# A nanobody at the pocket of a peptidylprolyl isomerase

A tryptophan, the only one in the target chain, lies at the bottom of an aromatic pocket in this peptidylprolyl isomerase. Charged side chains and a glycine-rich loop form the rim. The binder is a nanobody (VHH). Every structure and outcome here reflects a prediction model's reading of the interface, and none comes from an experiment.

Target sequence: MGVTKETITPGNGTNYPKPGDTVTMHYTGTLENGKKFDSSRDRNEYFVTKIGVGKVIKGWDEGVPQMSLGERAKLTITPDYGYGAAGVGNGLIPGNATLIFDVELIKIN

Starting nanobody: QVQLQESGGGLVQPGGSLRLSCAASGTAIDSYGYGWYRQAPGKERELVASINILLFTYYAESVEGRFTISRDNVKNTLYLQMNSLKPEDTAMYYCRDSEYGSWGQGTQVTVSS

Residues are numbered sequentially along each chain, without an antibody numbering scheme. All mutations are in the nanobody, and each variant is built on and compared with the current lead. The first lead is the starting design, which has no reliably predicted position on the target.

## The three CDR loops

With G101→L in CDR3, computed binding holds about level. Leucine adds a hydrophobic side chain where there was none, but the nanobody still finds no definite binding mode. The starting design remains the current lead.

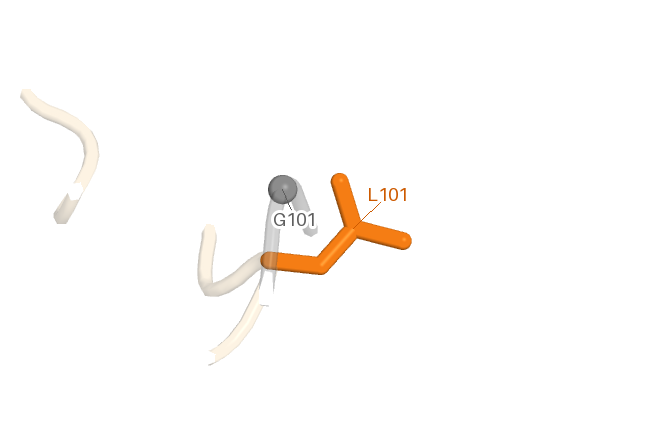
G101→L is shown with no target residue near enough to draw; close-ups use gray for the old side chain, orange for the new and blue for target residues. In every panel, a dashed line is a polar contact in that particular model; the discussion ignores those that don't recur across predictions.

Pairing D30→S in CDR1 with Y58→M in CDR2 gives a variant that underperforms in silico. It loses a negative charge and an aromatic ring, but neither design docks convincingly, so contacts cannot explain the decline. Both mutations are dropped.

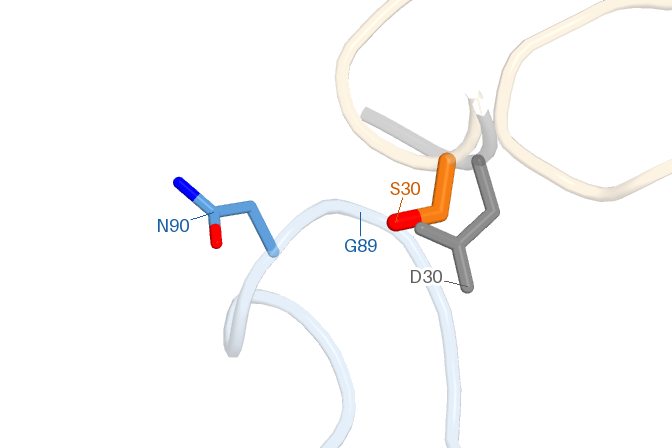
D30→S is shown near target G89 and N90, with the old binder laid onto the new pose.

The next variant combines S31→T in CDR1, F56→W in CDR2 and G101→L in CDR3, and computed binding goes up. A defined complex appears. Binder W56 packs against target Y27, F47, V56, W60 and F101 and hydrogen-bonds to target Y83, a natural fit for an indole with its broad face and NH donor. Binder T31 only grazes target N90, and binder L101 makes no lasting contact. The contacts point toward the tryptophan, though this variant does not isolate it. All three mutations enter the current lead.

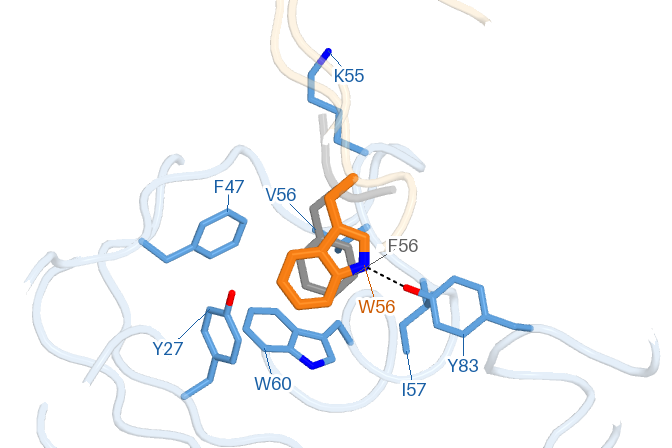
F56→W is shown among target Y27, F47, V56, W60 and Y83.

## CDR2 and the aromatic pocket

T31→I, W56→H and T57→A together send computed binding sharply down. In the current lead, binder W56 fills the pocket while binder T57 makes a backbone-to-backbone hydrogen bond with target K55. The variant has no dependable pose. Histidine's smaller, more polar ring may fill the pocket poorly, but the other mutations could contribute, and none is kept.

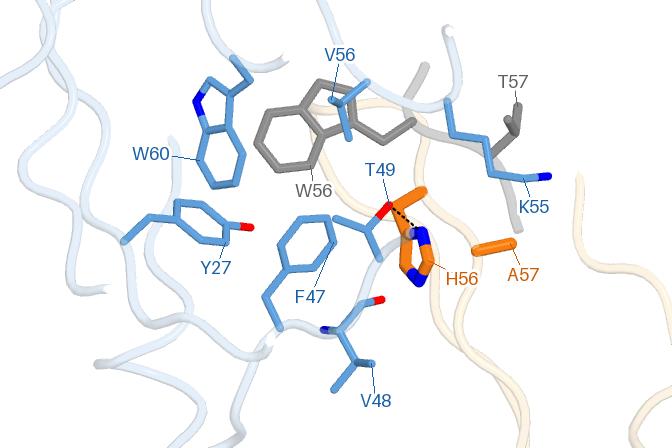
W56→H and T57→A are shown with target Y27, F47, K55, V56 and W60.

A variant carrying L54→I and T57→D, both in CDR2, underperforms badly in silico and is set aside. Binder L54 normally rests against target F37 and D38, with its backbone hydrogen-bonded to target Y83. After the change, the model cannot place the nanobody with confidence. Isoleucine's branching near the backbone or aspartate's charge might disturb the loop.

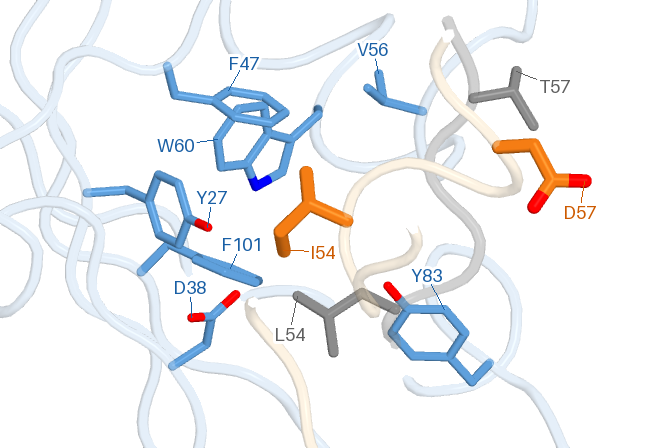
L54→I and T57→D are shown near target Y27, D38, F47, V56 and Y83.

Computed binding falls steeply with L54→R alone. The leucine's packing and backbone hydrogen bond give way to an uncertain pose. Although target D38 offers an opposite charge nearby, a long, charged side chain seems hard to accommodate beside target F37 and Y83. The current lead keeps its leucine.

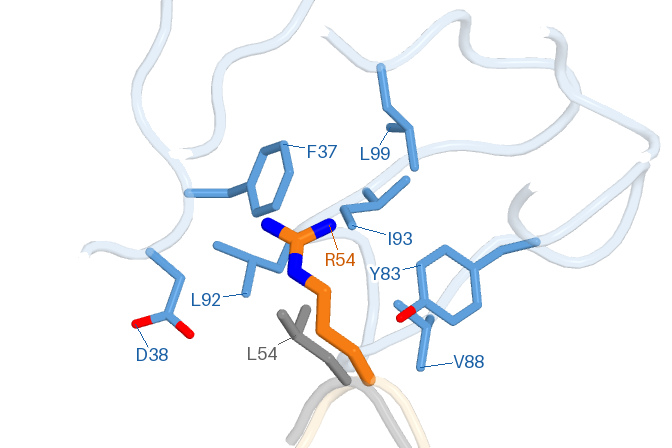
L54→R is shown near target F37, D38 and Y83, with the variant laid onto the earlier design's pose.

Changing two neighbours, L54→P and L55→M, also brings computed binding far down. Binder L55 packs against target V88 in the current lead, whereas the variant has no settled interface. Proline restricts the backbone at a residue that hydrogen-bonds to target Y83, which could be costly, but methionine's share is unknown. Neither is retained.

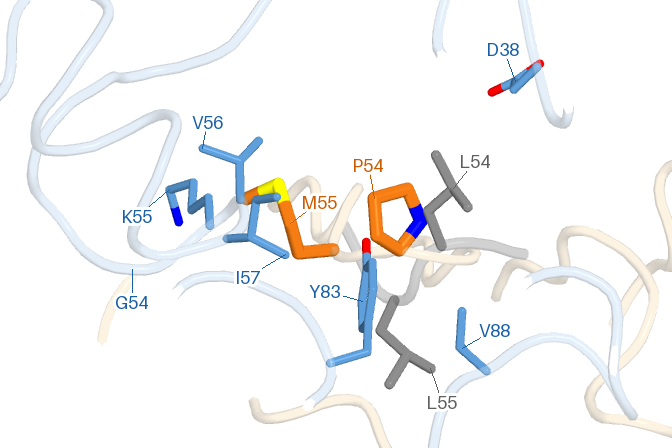
L54→P and L55→M are shown near target D38, Y83 and V88, with the variant laid onto the earlier design's pose.

With T31→A in CDR1 and I53→S in CDR2, the nanobody underperforms in silico. Binder T31 has only a faint contact with target N90 to lose, while binder I53 lies against G89 and L92 of the target's rim loop. Serine offers little nonpolar surface there, a possible reason why the variant no longer docks reliably. The current lead stands.

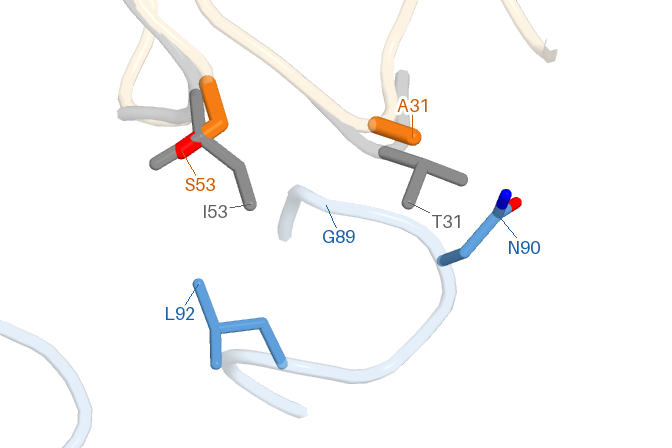
I53→S and T31→A are shown beside target G89, N90 and L92.

The single mutation W56→Y takes computed binding down by a wide margin. Tryptophan's spread of contacts across the pocket is replaced by no trustworthy pose at all. Tyrosine is also aromatic and can donate a hydrogen bond, so the pocket appears to need the indole's particular size and geometry. Tryptophan stays.

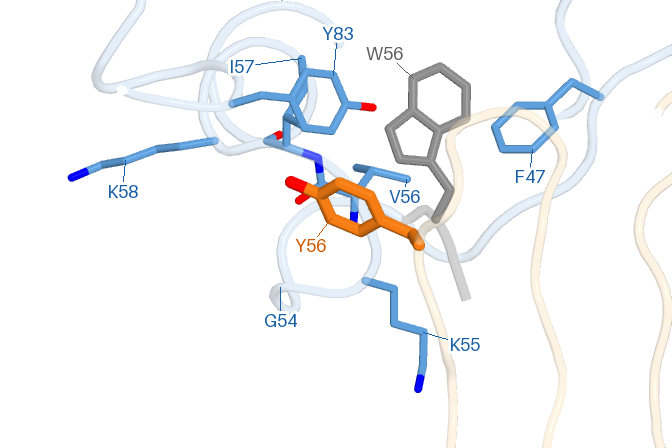
W56→Y is shown with target F47, K55, V56, I57 and Y83.

Next come D30→S and W56→F, and computed binding goes down. In the current lead, binder D30 packs on target N90 and hydrogen-bonds to its backbone. Serine has less reach, and phenylalanine lacks both tryptophan's second ring and its donor for target Y83. Either change could help explain why the placement becomes uncertain, and both are discarded.

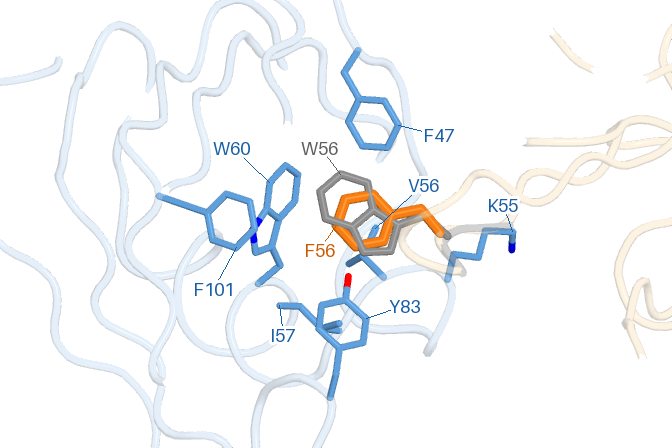
W56→F is shown among target F47, V56, W60, Y83 and F101.

On its own, W56→D underperforms heavily in silico. The pocket contacts of the indole can no longer be assigned, as the pose is unresolved. Aspartate would leave much of the cavity empty and bring a charge among nonpolar side chains, again suggesting a need for tryptophan's shape. The current lead is unchanged.

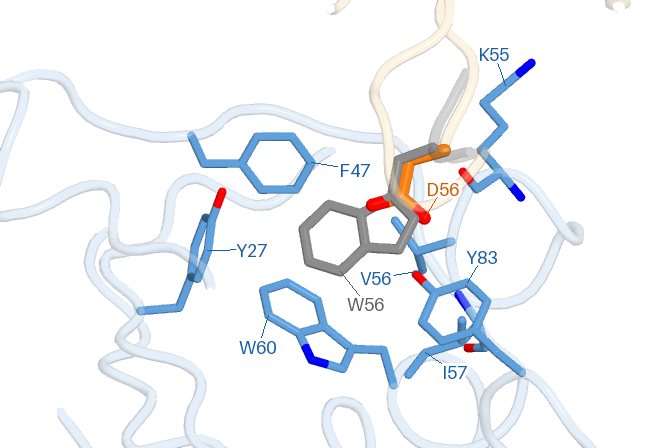
W56→D is shown near target Y27, F47, W60 and Y83, with the variant laid onto the earlier design's pose.

Rewriting a stretch of CDR2 with I53→R, L54→F and L55→E produces a large drop in computed binding. The original residues cover target G89 and L92, F37 and D38, and V88, respectively. Two become charged and the middle one grows bulkier, and no clear complex remains. This largely nonpolar surface probably suits the aliphatic originals better, and they are kept.

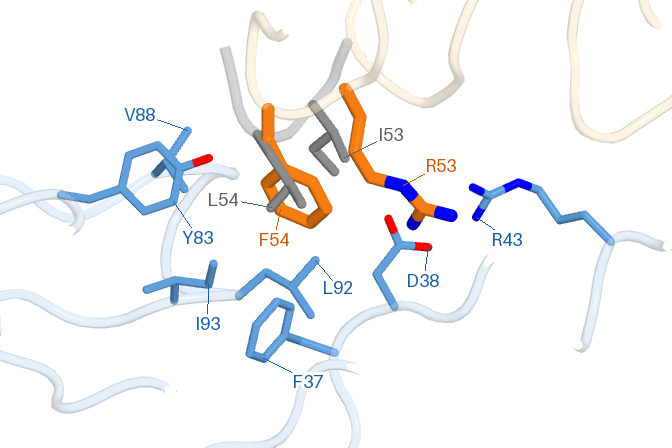
L54→F and I53→R are shown with target F37, D38, Y83, V88 and L92.

## The rim and the pocket walls

A28→N in CDR1 leaves computed binding essentially unchanged. The alanine has no steady partner, and the asparagine just brushes target N90. So light a touch at the edge apparently adds little, and the mutation is not carried forward.

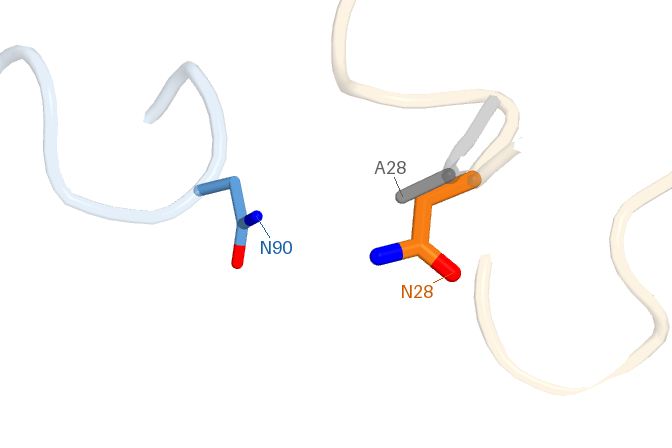
A28→N is shown beside target N90.

Combining L54→G with Y58→M in CDR2 yields a variant that strongly outperforms the current lead in silico. Binder G54 gives up leucine's packing on target F37 and D38 but keeps the backbone hydrogen bond to target Y83. Binder M58 settles against target F47 and V48, where the tyrosine had no consistent contact.

The pose also shifts. Binder Y37, in the framework, now packs on and hydrogen-bonds to target E45, and binder N52 hydrogen-bonds to target Y27. In exchange, binder W56 loses its packing on target Y27, and target K55 loses both its backbone bond with binder T57 and its salt bridge with binder E64. Glycine may let the loop reseat while flexible methionine adapts to the pocket wall, but their effects are not separated. Both join the current lead.

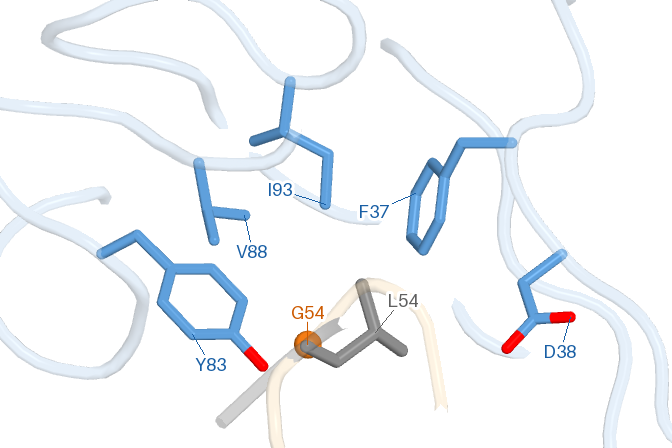
L54→G is shown with target F37, D38, Y83, V88 and I93.

Computed binding goes far down when N52→G and G54→S in CDR2 accompany S98→N in CDR3. A pose survives, but binder G52 loses the hydrogen bond to target Y27, and binder S54 only skims target Y83 in place of the backbone bond. Binder I53 moves from target G89 and L92 to V88, which binder L55 no longer contacts. Binder N98 packs on target R43, which the serine only grazed, yet binder R96 now sits near that same positive charge. The lost hydrogen bonds and likely repulsion may outweigh the new packing. None of these mutations is kept.

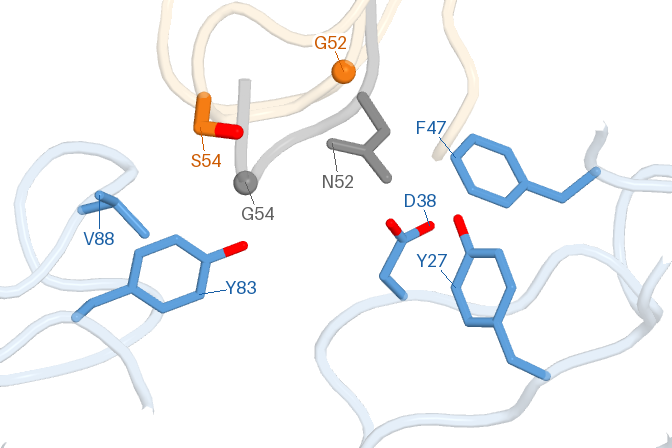
G54→S and N52→G are shown near target Y27, D38, F47 and Y83.

The combination of G54→I, L55→A and M58→Y underperforms severely in silico. The binder's bond to target Y83 and its packing on target V88, F47 and V48 all become doubtful as the pose loses definition. Added bulk at binder position 54, a shortened side chain at 55 or the return of tyrosine at 58 could each play a part. The current lead holds.

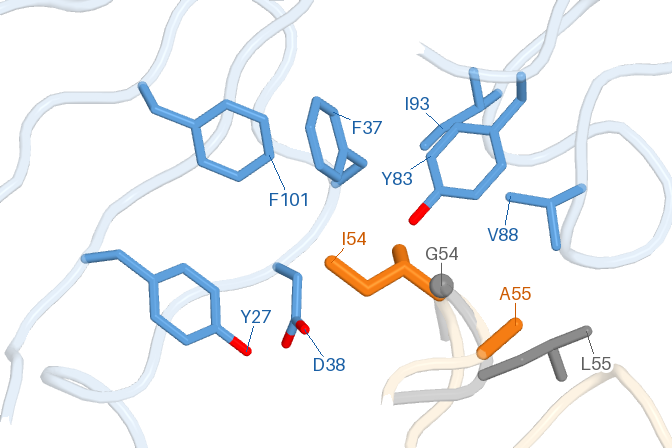
G54→I and L55→A are shown with target F37, D38, Y83 and V88.

With S98→Y alone in CDR3, computed binding goes up. Serine scarcely reaches target R43, whereas tyrosine packs against it, plausibly because a flat ring pairs well with arginine's long chain and planar, charged tip. Elsewhere, binder T31 gains packing on target L92, and binder I53 on target F37 and I93, so the benefit may extend beyond the local contact. Y98 becomes part of the current lead.

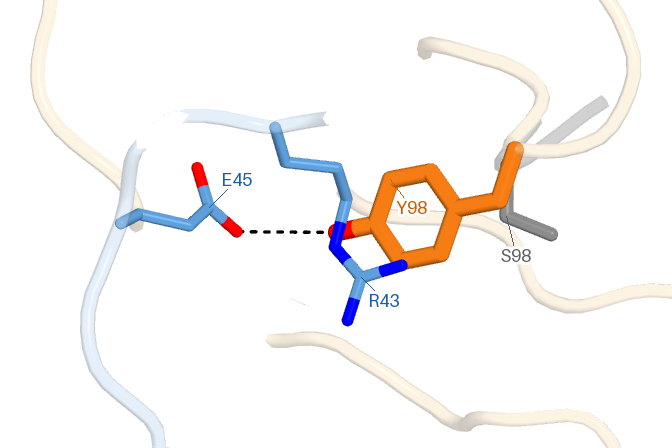
S98→Y is shown next to target R43 and E45.

A variant with T31→Y in CDR1 and I53→M and W56→V in CDR2 shows a steep fall in computed binding. In the current lead, binder T31 meets target L92, binder I53 spans target F37, D38, G89, L92 and I93, and binder W56 occupies the pocket. The variant has no secure placement. Valine is probably too small for the cavity, though the other mutations may add to the loss. All three are dropped.

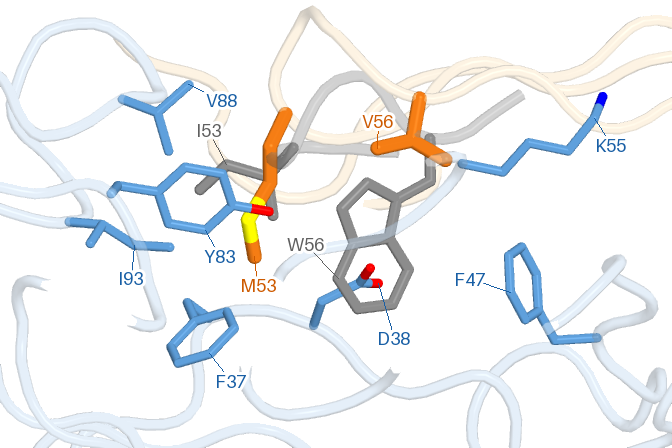
W56→V and I53→M are shown near target F37, F47, Y83 and I93, with the variant laid onto the earlier design's pose.

## The assembled interface

The best design overall carries S31→T, L54→G, F56→W, Y58→M, S98→Y and G101→L. It far outperforms the starting nanobody in silico, and its interface is predicted with confidence.

Final nanobody: QVQLQESGGGLVQPGGSLRLSCAASGTAIDTYGYGWYRQAPGKERELVASINIGLWTMYAESVEGRFTISRDNVKNTLYLQMNSLKPEDTAMYYCRDYEYLSWGQGTQVTVSS

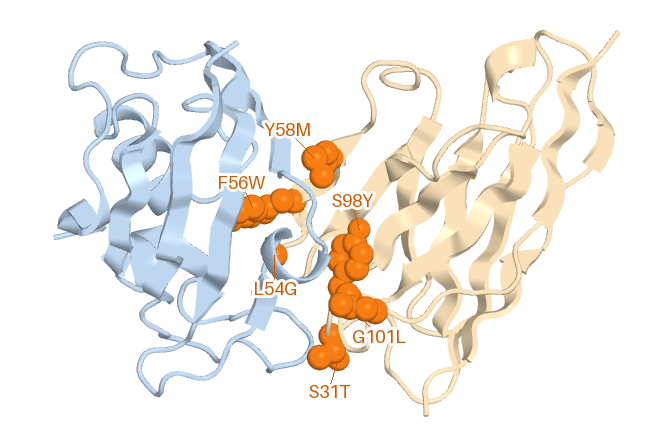
The whole final complex shows the target in pale blue and the binder in pale orange, with side chains that differ from the start as orange spheres.

Above all, the predictions favor tryptophan at binder position 56, packed against target F47, V56, I57, W60 and F101 and hydrogen-bonded to Y83. Every variant that replaces it fares worse, including the single changes to tyrosine and aspartate.

Around it, they favor a CDR2 with polar contacts at the pocket and nonpolar packing on its borders. Binder N52 hydrogen-bonds to target Y27 and D38, and the backbone of binder G54 to target Y83. Aliphatic I53 and L55 on the binder cover target F37 and the loop from V88 to I93, while binder M58 lies on target F47 and V48. Glycine at 54 and methionine at 58 are supported only as a pair.

At the rim, the predictions favor an aromatic ring at binder position 98 against target R43. Further contacts come from binder Y37 at target E45, binder D30 at target N90, binder T31 and Y32 at target L92, and binder L101 at target D42, although their individual worth is unresolved.

The predictions argue against a smaller residue in the pocket and against arginine at binder position 54. More tentatively, since the evidence comes from combined mutations, they disfavor polar or charged replacements at binder positions 53 and 55, changes that break the CDR2 hydrogen bonds to target Y27 and Y83, and a positive charge drawn close to target R43.